Fitting a helical minibinder to an enterococcal DUF3284 protein

A site that mixes greasy, polar and charged side chains poses a chemical problem: a binder must cover the hydrocarbon without stranding polar groups that give up their water. The target here, a DUF3284 domain-containing protein from Enterococcus, offers such a surface across its helices, strands and loops. Nothing here was measured; all structures and effects on binding are computed predictions.

Target sequence: MRIDTLSFKFKTKVTAAEMYQVLLAEQQKFFQSKDPSVSQLEKGSEIQHDIFTKTEKLPIPAAMRITELVPDKCLQLETSYDKGTILQTYEFSQGKEKAEVRYSERNEFNQPRYQFSFLFISIFYKVIYNHGIKKRMQYIEQLCQENH

The starting binder, 70 residues with three helices: EETPLEVAIQQLLISMALRNRDIGEEDDEEEDELLLIFFRPLAAMTKSSADKRVLRRMMREVRERREERR

The two are predicted to dock like this:
């Protein structure tokens, strides 16, 4: 287990393939909203996105790129800005009774001193992390149920 | 110049924004509460006056955004 990585597992009665397809469709809509020339997401698809956080008035310019796309199994996105990168990985597996989505974030910085501060505070941030990911997975699950 | 604590918190907030972009707005209130719960003890415990100022600024921004939503 990597100490620079936060992870969360979500179990659902919706199939792994359905969860993957809805997530992919949502990401595709988002990329298209930033670059209308995007038709289907593929490895290497990239957009520029100005990110607004809860504590900053000015947006943070960033690049978002699809780094892995394995049908029904994996979707991975890398977001890069001037201080570091965030690698988001969604992994899908189908069990006998329930599917599982494992979401992880790997955090890298351009200076080691930033990484050490991140590791310290990430232990306390885990509650916020779990809350946010659970909400996102529940949203995707709800969309799957509505797409009948 | 940004401190290491500031940069680390900023990246956590960026990741939060990435996770929230497709979620409804009402869950932001609970996240705001959780952020204030984590910022407040950090501000009290840090010895750096620069880090204290950053944390107090971040808390003010969260509180102001909550009031604007009312």
């Amino acid at each position: 287990m990597r100490i620079d990585t936060l992870s969360f597992k979500f179990k659902t009665k919706v199939t792994a393939a359905e969860m993957y397809q809805v997530l992919l469709a949502e990401q595709q809509k988002f990329f298209q909203s930033k670059d209308p020339s995007v038709s289907q997401l593929e490895k290497g698809s990239e957009i520029q996105h100005d990110i607004f956080t809860k504590t900053e008035k000015l947006p943070i310019p960033a690049a978002m790129r699809i780094t892995e796309l394995v049908p029904d199994k994996c979707l991975q996105l890398e977001t890069s800005y001037d201080k570091g990168t965030i690698l988001q990985t969604y992994e899908f597996s189908q069990g006998k009774e329930k599917a599982e989505v494992r979401y992880s974030e790997r955090n890298e910085f351009n200076q080691p001193r930033y990484q050490f501060s991140f590791l310290f505070i990430s232990i306390f941030y885990k509650v916020i992390y779990n809350h946010g990911i659970k909400k996102r997975m529940q949203y995707i699950e709800q969309l799957c149920q509505e797409n009948h | 110049e940004e401190t290491p604590l500031e940069v680390a918190i900023q990246q956590l907030l960026i990741s939060m924004a990435l996770r929230n972009r497709d979620i409804g707005e009402e869950d932001d209130e609970e996240e705001d509460e959780l952020l204030l719960i984590f910022f407040r003890p950090l501000a009290a415990m840090t010895k750096s006056s620069a880090d204290k100022r950053v944390l107090r600024r971040m808390m003010r921004e969260v509180r102001e955004r909550r009031e604007e939503r009312r």

The binder's first helix makes most of the contacts, the second lies against a target helix, and the third meets a target loop. Each design applies a set of swaps, always in the binder, to the reference, meaning the best design so far. The starting binder is the first reference.

The first design combines L13F, I14F and A17S, and our calculations indicate that it disfavors complex formation. All lie in the first helix. F13 adds target K54 to the leucine's contacts, F14 trades target I60 for A62 and T79, and S17 hydrogen bonds to the backbone of target F52. Meanwhile, binder L12 loses its backbone hydrogen bond to target Y125. The rings may be too bulky to let the helix settle, despite the new contacts. The reference stands.

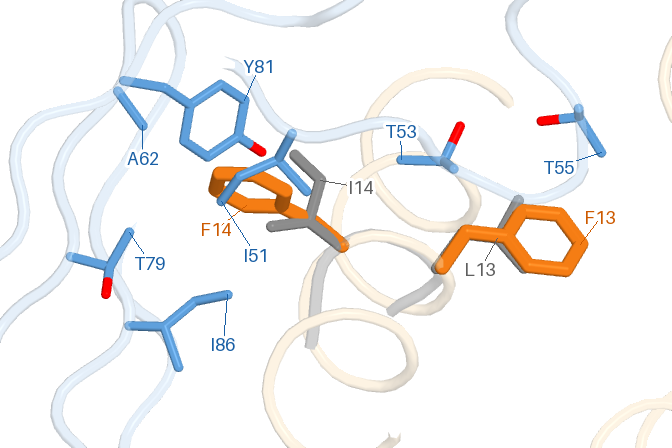
I14F and L13F near target I51, T53, T55, Y81 and I86, with old side chains gray, new ones orange and target residues blue. Here and below, any dashes link polar atoms that lie close in one sampled model; the text counts only contacts that most of the models share.

If M16F, L35F and F38M are engineered into the binder, the target is predicted to find it a looser partner. In the first helix, F16 exchanges target Y125 for I128. In the second, F35 loses target K54 and only grazes I128, while M38 keeps F124 but gives up I128. Thinner coverage by the second helix may be the cost, and the swaps are dropped.

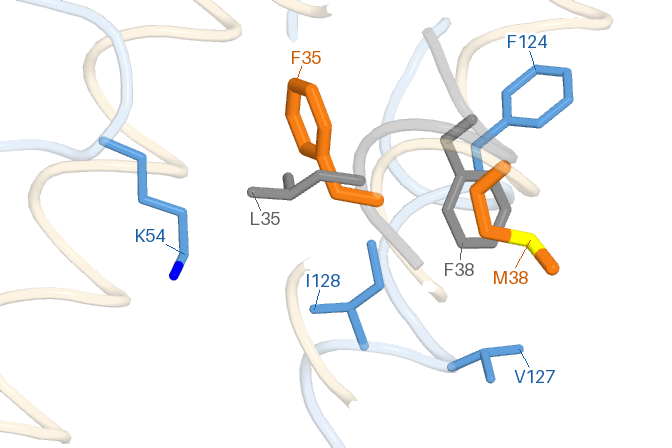
F38M and L35F near target K54, F124, V127 and I128.

With I23M and F38Y, predicted binding stays put. M23, in the loop after the first helix, touches target K135 as well as R136. Y38 keeps the ring's contacts with target F124 and I128 and adds a hydrogen bond to the backbone of I121. A new hydrogen bond often just replaces one to water, which may be why it brings no evident gain. The reference is unchanged.

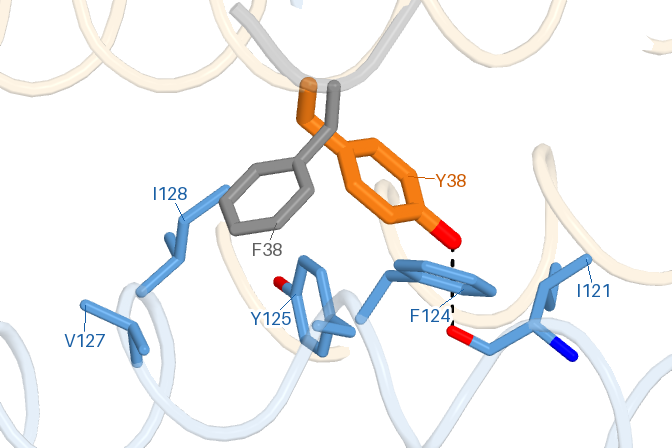
F38Y near target I121, F124, Y125 and I128.

After I14H and D27A, the modelled interface is plausibly less stable. Binder I14 sits among target I51, I60, Y81 and I86; histidine loses I86 and picks up T53. Loop position 27 goes from no steady contact to brushing target K54. A polar ring in a largely greasy pocket is the likelier culprit, although the swaps are not tested apart. Neither is kept.

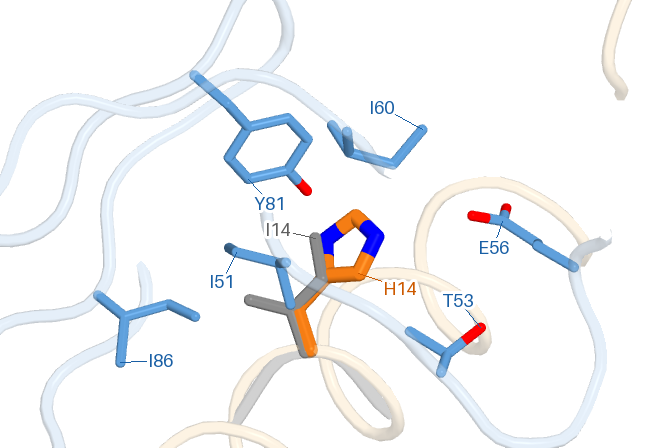
I14H near target I51, T53, I60, Y81 and I86.

Next come Q10I, Q11H and R21E, all in the first helix, and in the predictions this set outperforms the reference. I10 shifts from target I60 to E56. H11 gives up glutamine's hydrogen bond to the backbone of target T85, but keeps those to Y81 and N107 and extends its packing to N107 and F118. Histidine can serve as both a flat ring and a polar partner, which seems to suit this pocket.

At binder position 21, glutamate removes a positive charge from beside target R136 and hydrogen bonds to H49 in place of Q27. Relief of that repulsion may help, but the credit belongs to the whole set, which becomes the reference.

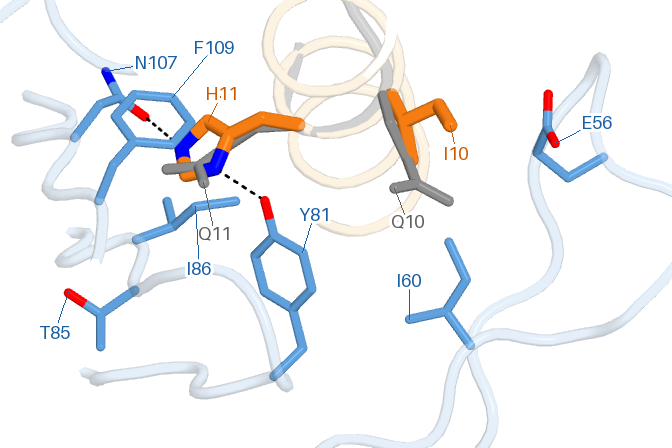
Q11H and Q10I near target E56, I60, Y81, I86, N107 and F109.

With this reference as the baseline, L12I and P41T raise the predicted affinity. I12 touches the same target residues as leucine, F118, I121 and Y125, without the backbone hydrogen bond to Y125. T41 reaches target F124, where proline had no steady contact, and removing proline may also regularize the second helix. Elsewhere, binder L5 gains a backbone hydrogen bond to target S117, and binder E21 turns from target H49 to Q27 and forms a salt bridge with R136. Either swap could be responsible, and both enter the reference.

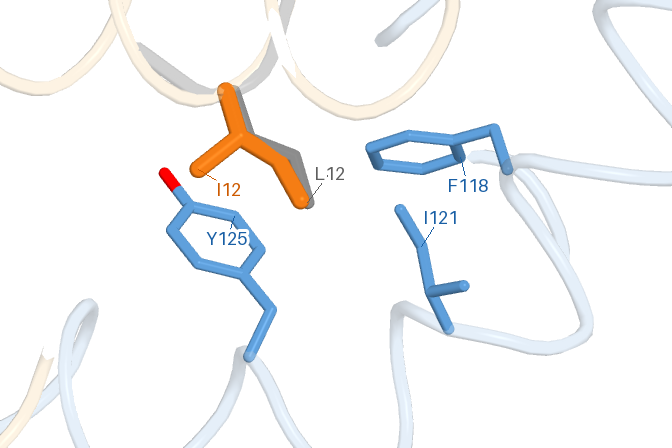
L12I near target F118, I121 and Y125.

For H11R and L18F, our calculations indicate that complex formation is strongly disfavored. R11 loses the hydrogen bonds to target Y81 and N107 and the packing against Y81, I86 and F118. Farther along the helix, F18 keeps target M64 and Q88 but loses T79 and I86. A long, charged side chain and a broad ring both seem to fit poorly against the target's strands, and both are discarded.

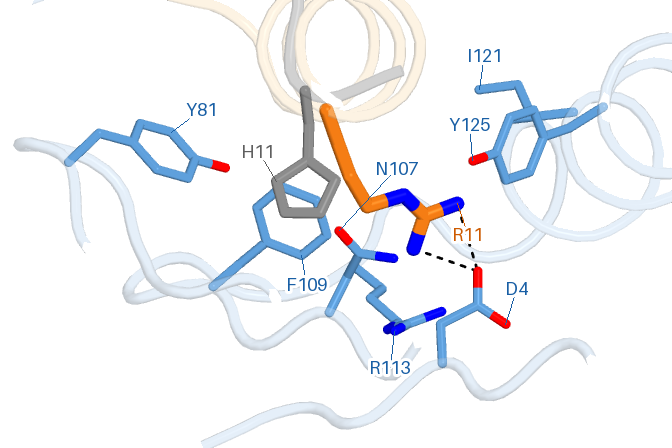
H11R near target Y81, N107, F109 and R113.

If H11F and R57H are introduced, the target is expected to hold the binder more loosely. F11 still lies against target I86, N107, F109 and F118, but its ring has no nitrogen to hydrogen bond with Y81 or N107. In the third helix, H57 loses arginine's salt bridge to target E56. Either polar loss could explain the result, and the reference stays.

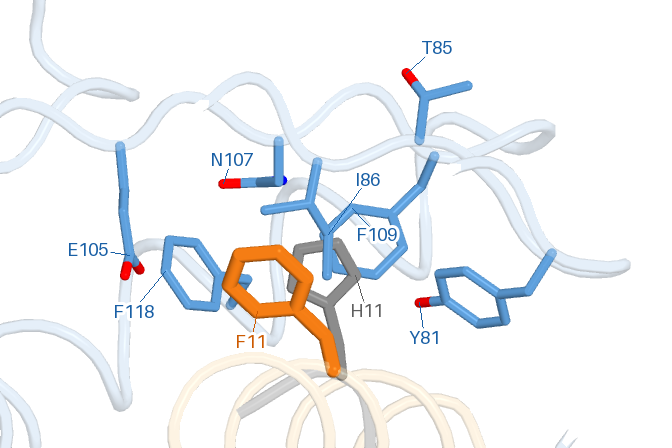
H11F near target Y81, I86, N107, F109 and F118.

What happens with I12W and D32S is that predicted binding goes down. W12 retains isoleucine's neighbors, adds target S122 and restores the backbone hydrogen bond to Y125. However, binder L5 loses its bond to target S117, and S32 in the second helix gives up a salt bridge to target K54. The indole may displace the first helix, or the missing charge may matter more. The pair is set aside.

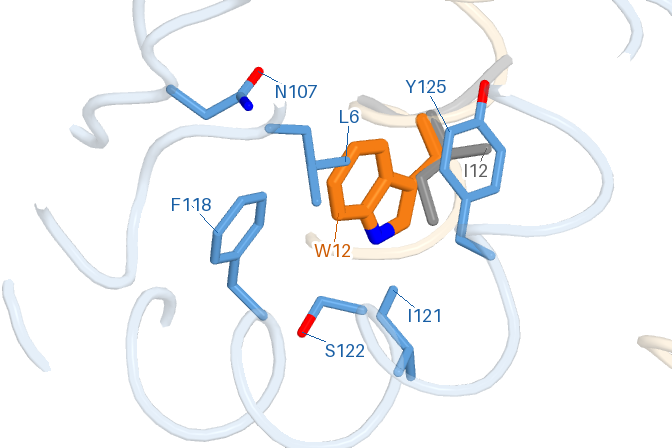
I12W near target F118, I121, S122 and Y125.

The modelled interface after S15G and I23T is plausibly as stable as before. In the reference, binder S15 only skims target I86, E105, N107 and Y125, so glycine has little contact to forfeit. T23 rests against target Y139 just as isoleucine does. Both positions appear tolerant, but the swaps are not carried forward.

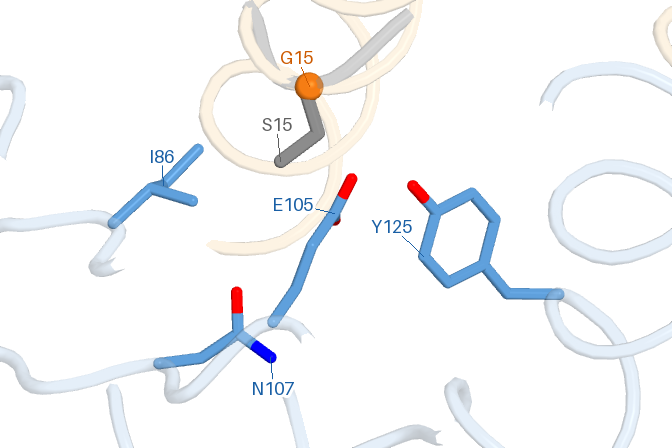
S15G near target I86, E105, N107 and Y125.

Set against the reference, the design with I14F and M16E underperforms in the predictions. F14 keeps all of isoleucine's partners and adds target A62 and T79, yet nearby binder L18 loses target I86, perhaps through crowding. E16 makes only faint contact with target K54 and I128, which methionine covers. A longer list of neighbors at one position does not ensure a better interface, and the reference holds.

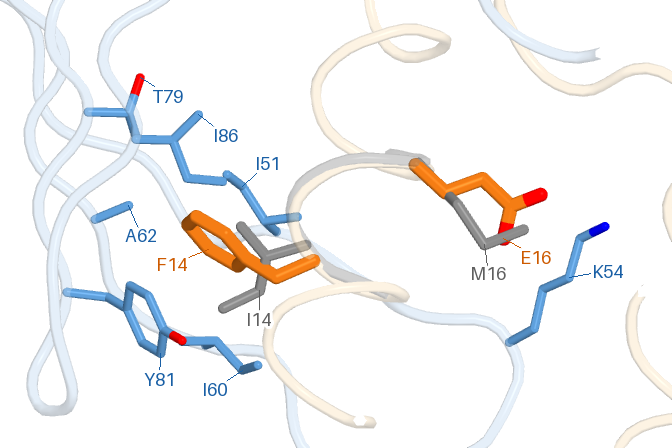
I14F and M16E near target I51, K54, I60, Y81 and I86.

Taking the reference as the baseline, L18I, L34I and L35F lower the predicted affinity. I18 trades target M64 for I51, which binder I14 stops touching. In the second helix, I34 moves from target V127 to I128, and F35 adds I128 as well. Branching nearer the backbone at position 18 may disturb the packing, though the contacts give no clear cause. None of the swaps is kept.

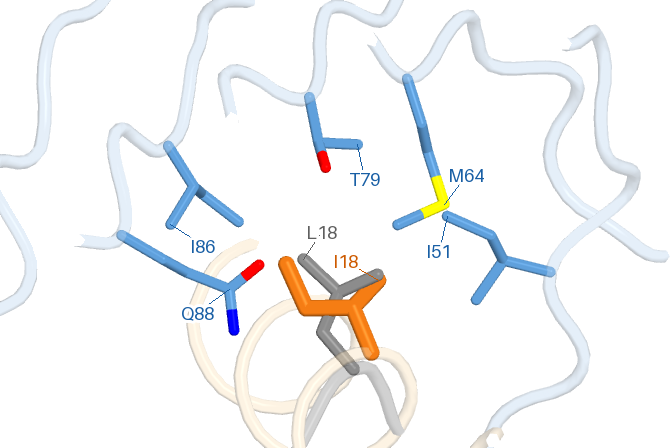
L18I near target I51, M64, T79, I86 and Q88.

Our calculations indicate that E30D and E61V are neutral toward complex formation. The shorter D30, in the second helix, hardly reaches target H131. In the third helix, V61 touches target T55 as glutamate does, which suggests that this contact needs no charge. The reference remains as it is.

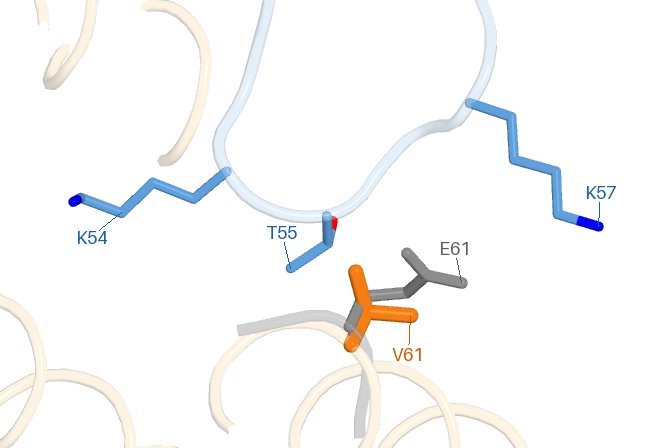
E61V near target K54, T55 and K57.

If E2Y and M16E are built in, the target is predicted to find the binder a looser partner. Near the binder's amino terminus, Y2 replaces a salt bridge to target K83 with simple packing. E16 now forms a salt bridge with target K54 but leaves I128. Both designs with E16 lose that nonpolar contact, so an ion pair may be a poor substitute, though each carries another swap. This pair is also dropped.

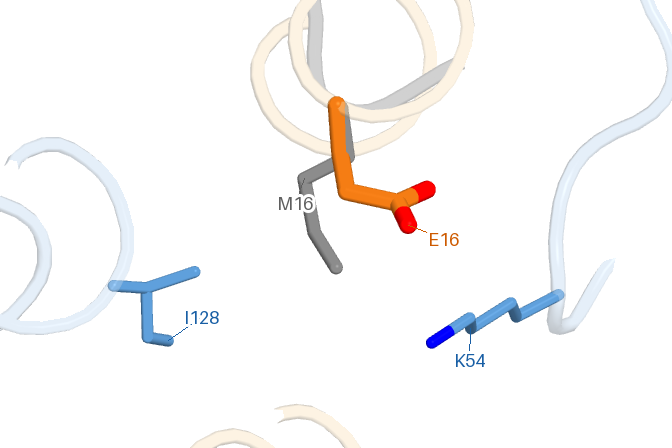
M16E near target K54 and I128.

With V7A, H11Q and I12L, predicted binding goes down. The small A7 keeps target Y114 but no longer reaches K83 or F109. The other swaps restore starting residues: Q11 hydrogen bonds to target Y81, N107 and the T85 backbone but loses F118, and L12 regains its backbone bond to Y125. Hydrogen bonds alone seem unable to make up for thinner packing along the first helix, and the reference is retained.

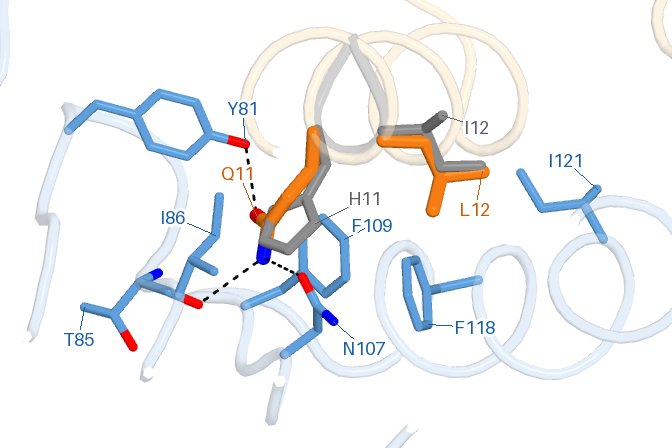
H11Q and I12L near target Y81, T85, N107, F109, F118 and I121.

After H11V and E21M, the computed interface is plausibly less stable. V11 touches target Y81, I86 and F109, but cannot hydrogen bond through its side chain and falls short of N107 and F118. M21 stays against target F30 while losing the links to Q27 and R136. Both swaps trade polar partners for plain nonpolar contact, apparently at a cost, and neither is adopted.

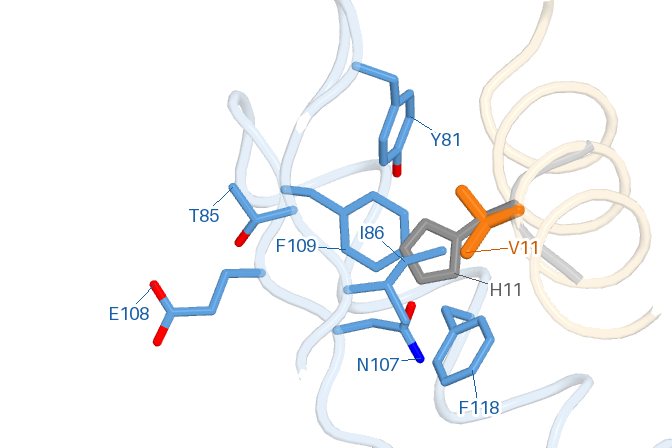
H11V near target Y81, I86, N107, F109 and F118.

The set I12H, E31Q and R57K is predicted to underperform the reference. H12 gains hydrogen bonds with target S122 and Y125, but places a polar ring beside F118 and I121. Q31, in the second helix, loses the salt bridge to target K54, and K57 in the third fails to keep arginine's bridge to target E56. The new bonds may not repay polar burial and lost ion pairs. The reference is unchanged.

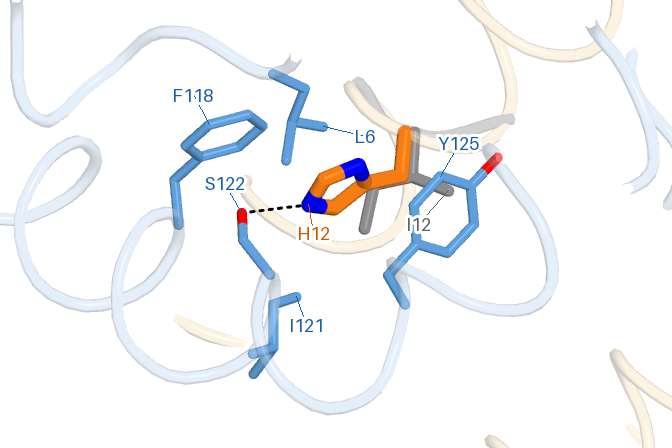
I12H near target F118, I121, S122 and Y125.

Relative to the reference, E21S, D28T and T41L keep predicted affinity at baseline. S21 still touches target F30 but loses Q27 and R136. Loop residue T28 gives up a hydrogen bond to target H131 and a salt bridge to K135, while L41 maintains contact with target F124. Those salt bridges therefore look dispensable, unless leucine offsets their loss, and position 11 becomes the likelier cause of the earlier decline with H11V and E21M. The swaps are not retained.

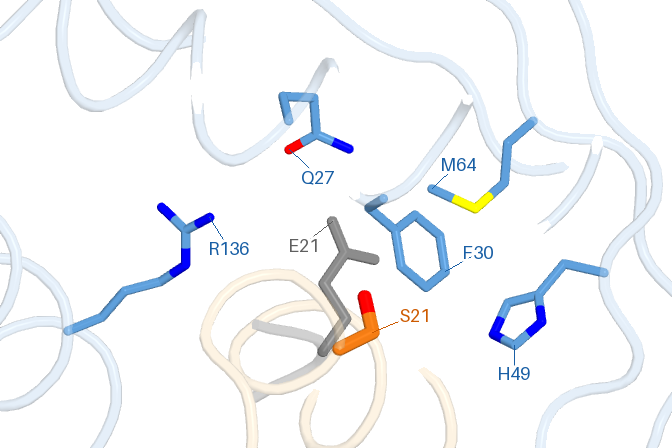
E21S near target Q27, F30, H49 and R136.

For M16I, D22L and L35I, our calculations indicate a neutral effect on complex formation. I16 loses target K54 but keeps I128, and I35 touches both. Loop residue L22 gives up a salt bridge to target R136, escapes the like charge of E26, and lies against E26, Q27, F30 and R136. Binder E21 also loses its bridge to R136, so added packing may balance the lost ion pairs. The reference stands.

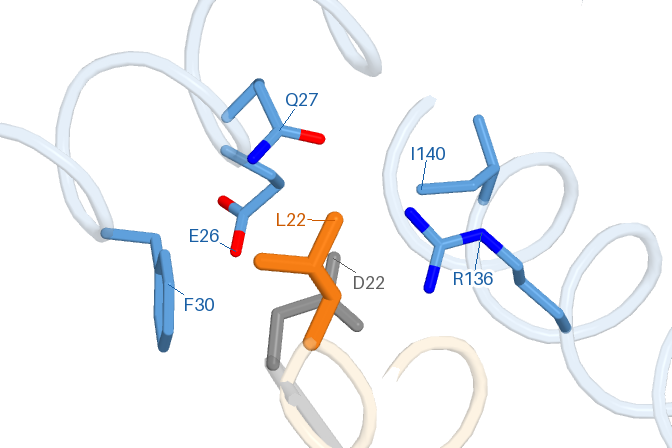
D22L near target E26, Q27, F30 and R136.

The best design overall carries Q10I, Q11H, L12I, R21E and P41T. It is predicted to bind far better than the starting binder, and its interface is modelled with confidence.

Final sequence: EETPLEVAIIHILISMALRNEDIGEEDDEEEDELLLIFFRTLAAMTKSSADKRVLRRMMREVRERREERR

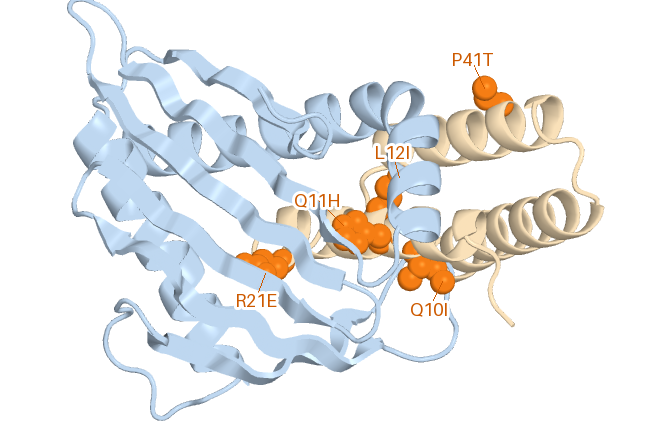
The whole final complex, with the target pale blue, the binder pale orange and side chains that differ from the start as orange spheres.

The predictions favor a closely fitted first helix, with the caution that every swap was judged in company. At binder position 11 they favor histidine, which hydrogen bonds to target Y81 and N107 while lying against I86, F109 and F118. Around it they favor medium-sized nonpolar side chains: valine at 7 against target F109 and Y114, isoleucine at 12 against F118, I121 and Y125, isoleucine at 14 and leucine at 18 against the strands, and methionine or isoleucine at 16 against I128. Binder R19, never varied, pairs with target E105 and hydrogen bonds to Y125.

Farther out, the favored designs have an aromatic ring at 38 and threonine or leucine at 41 over target F124, glutamate or serine at 21 near target R136, acids at 2, 31 and 32 facing target lysines, and arginine at 57 facing target E56. Binder positions 15, 23, 30 and 61 appear forgiving. The predictions discourage rings at 12, 14, 16, 18 and 35, glutamate at 16, and above all the pairing of arginine at 11 with phenylalanine at 18.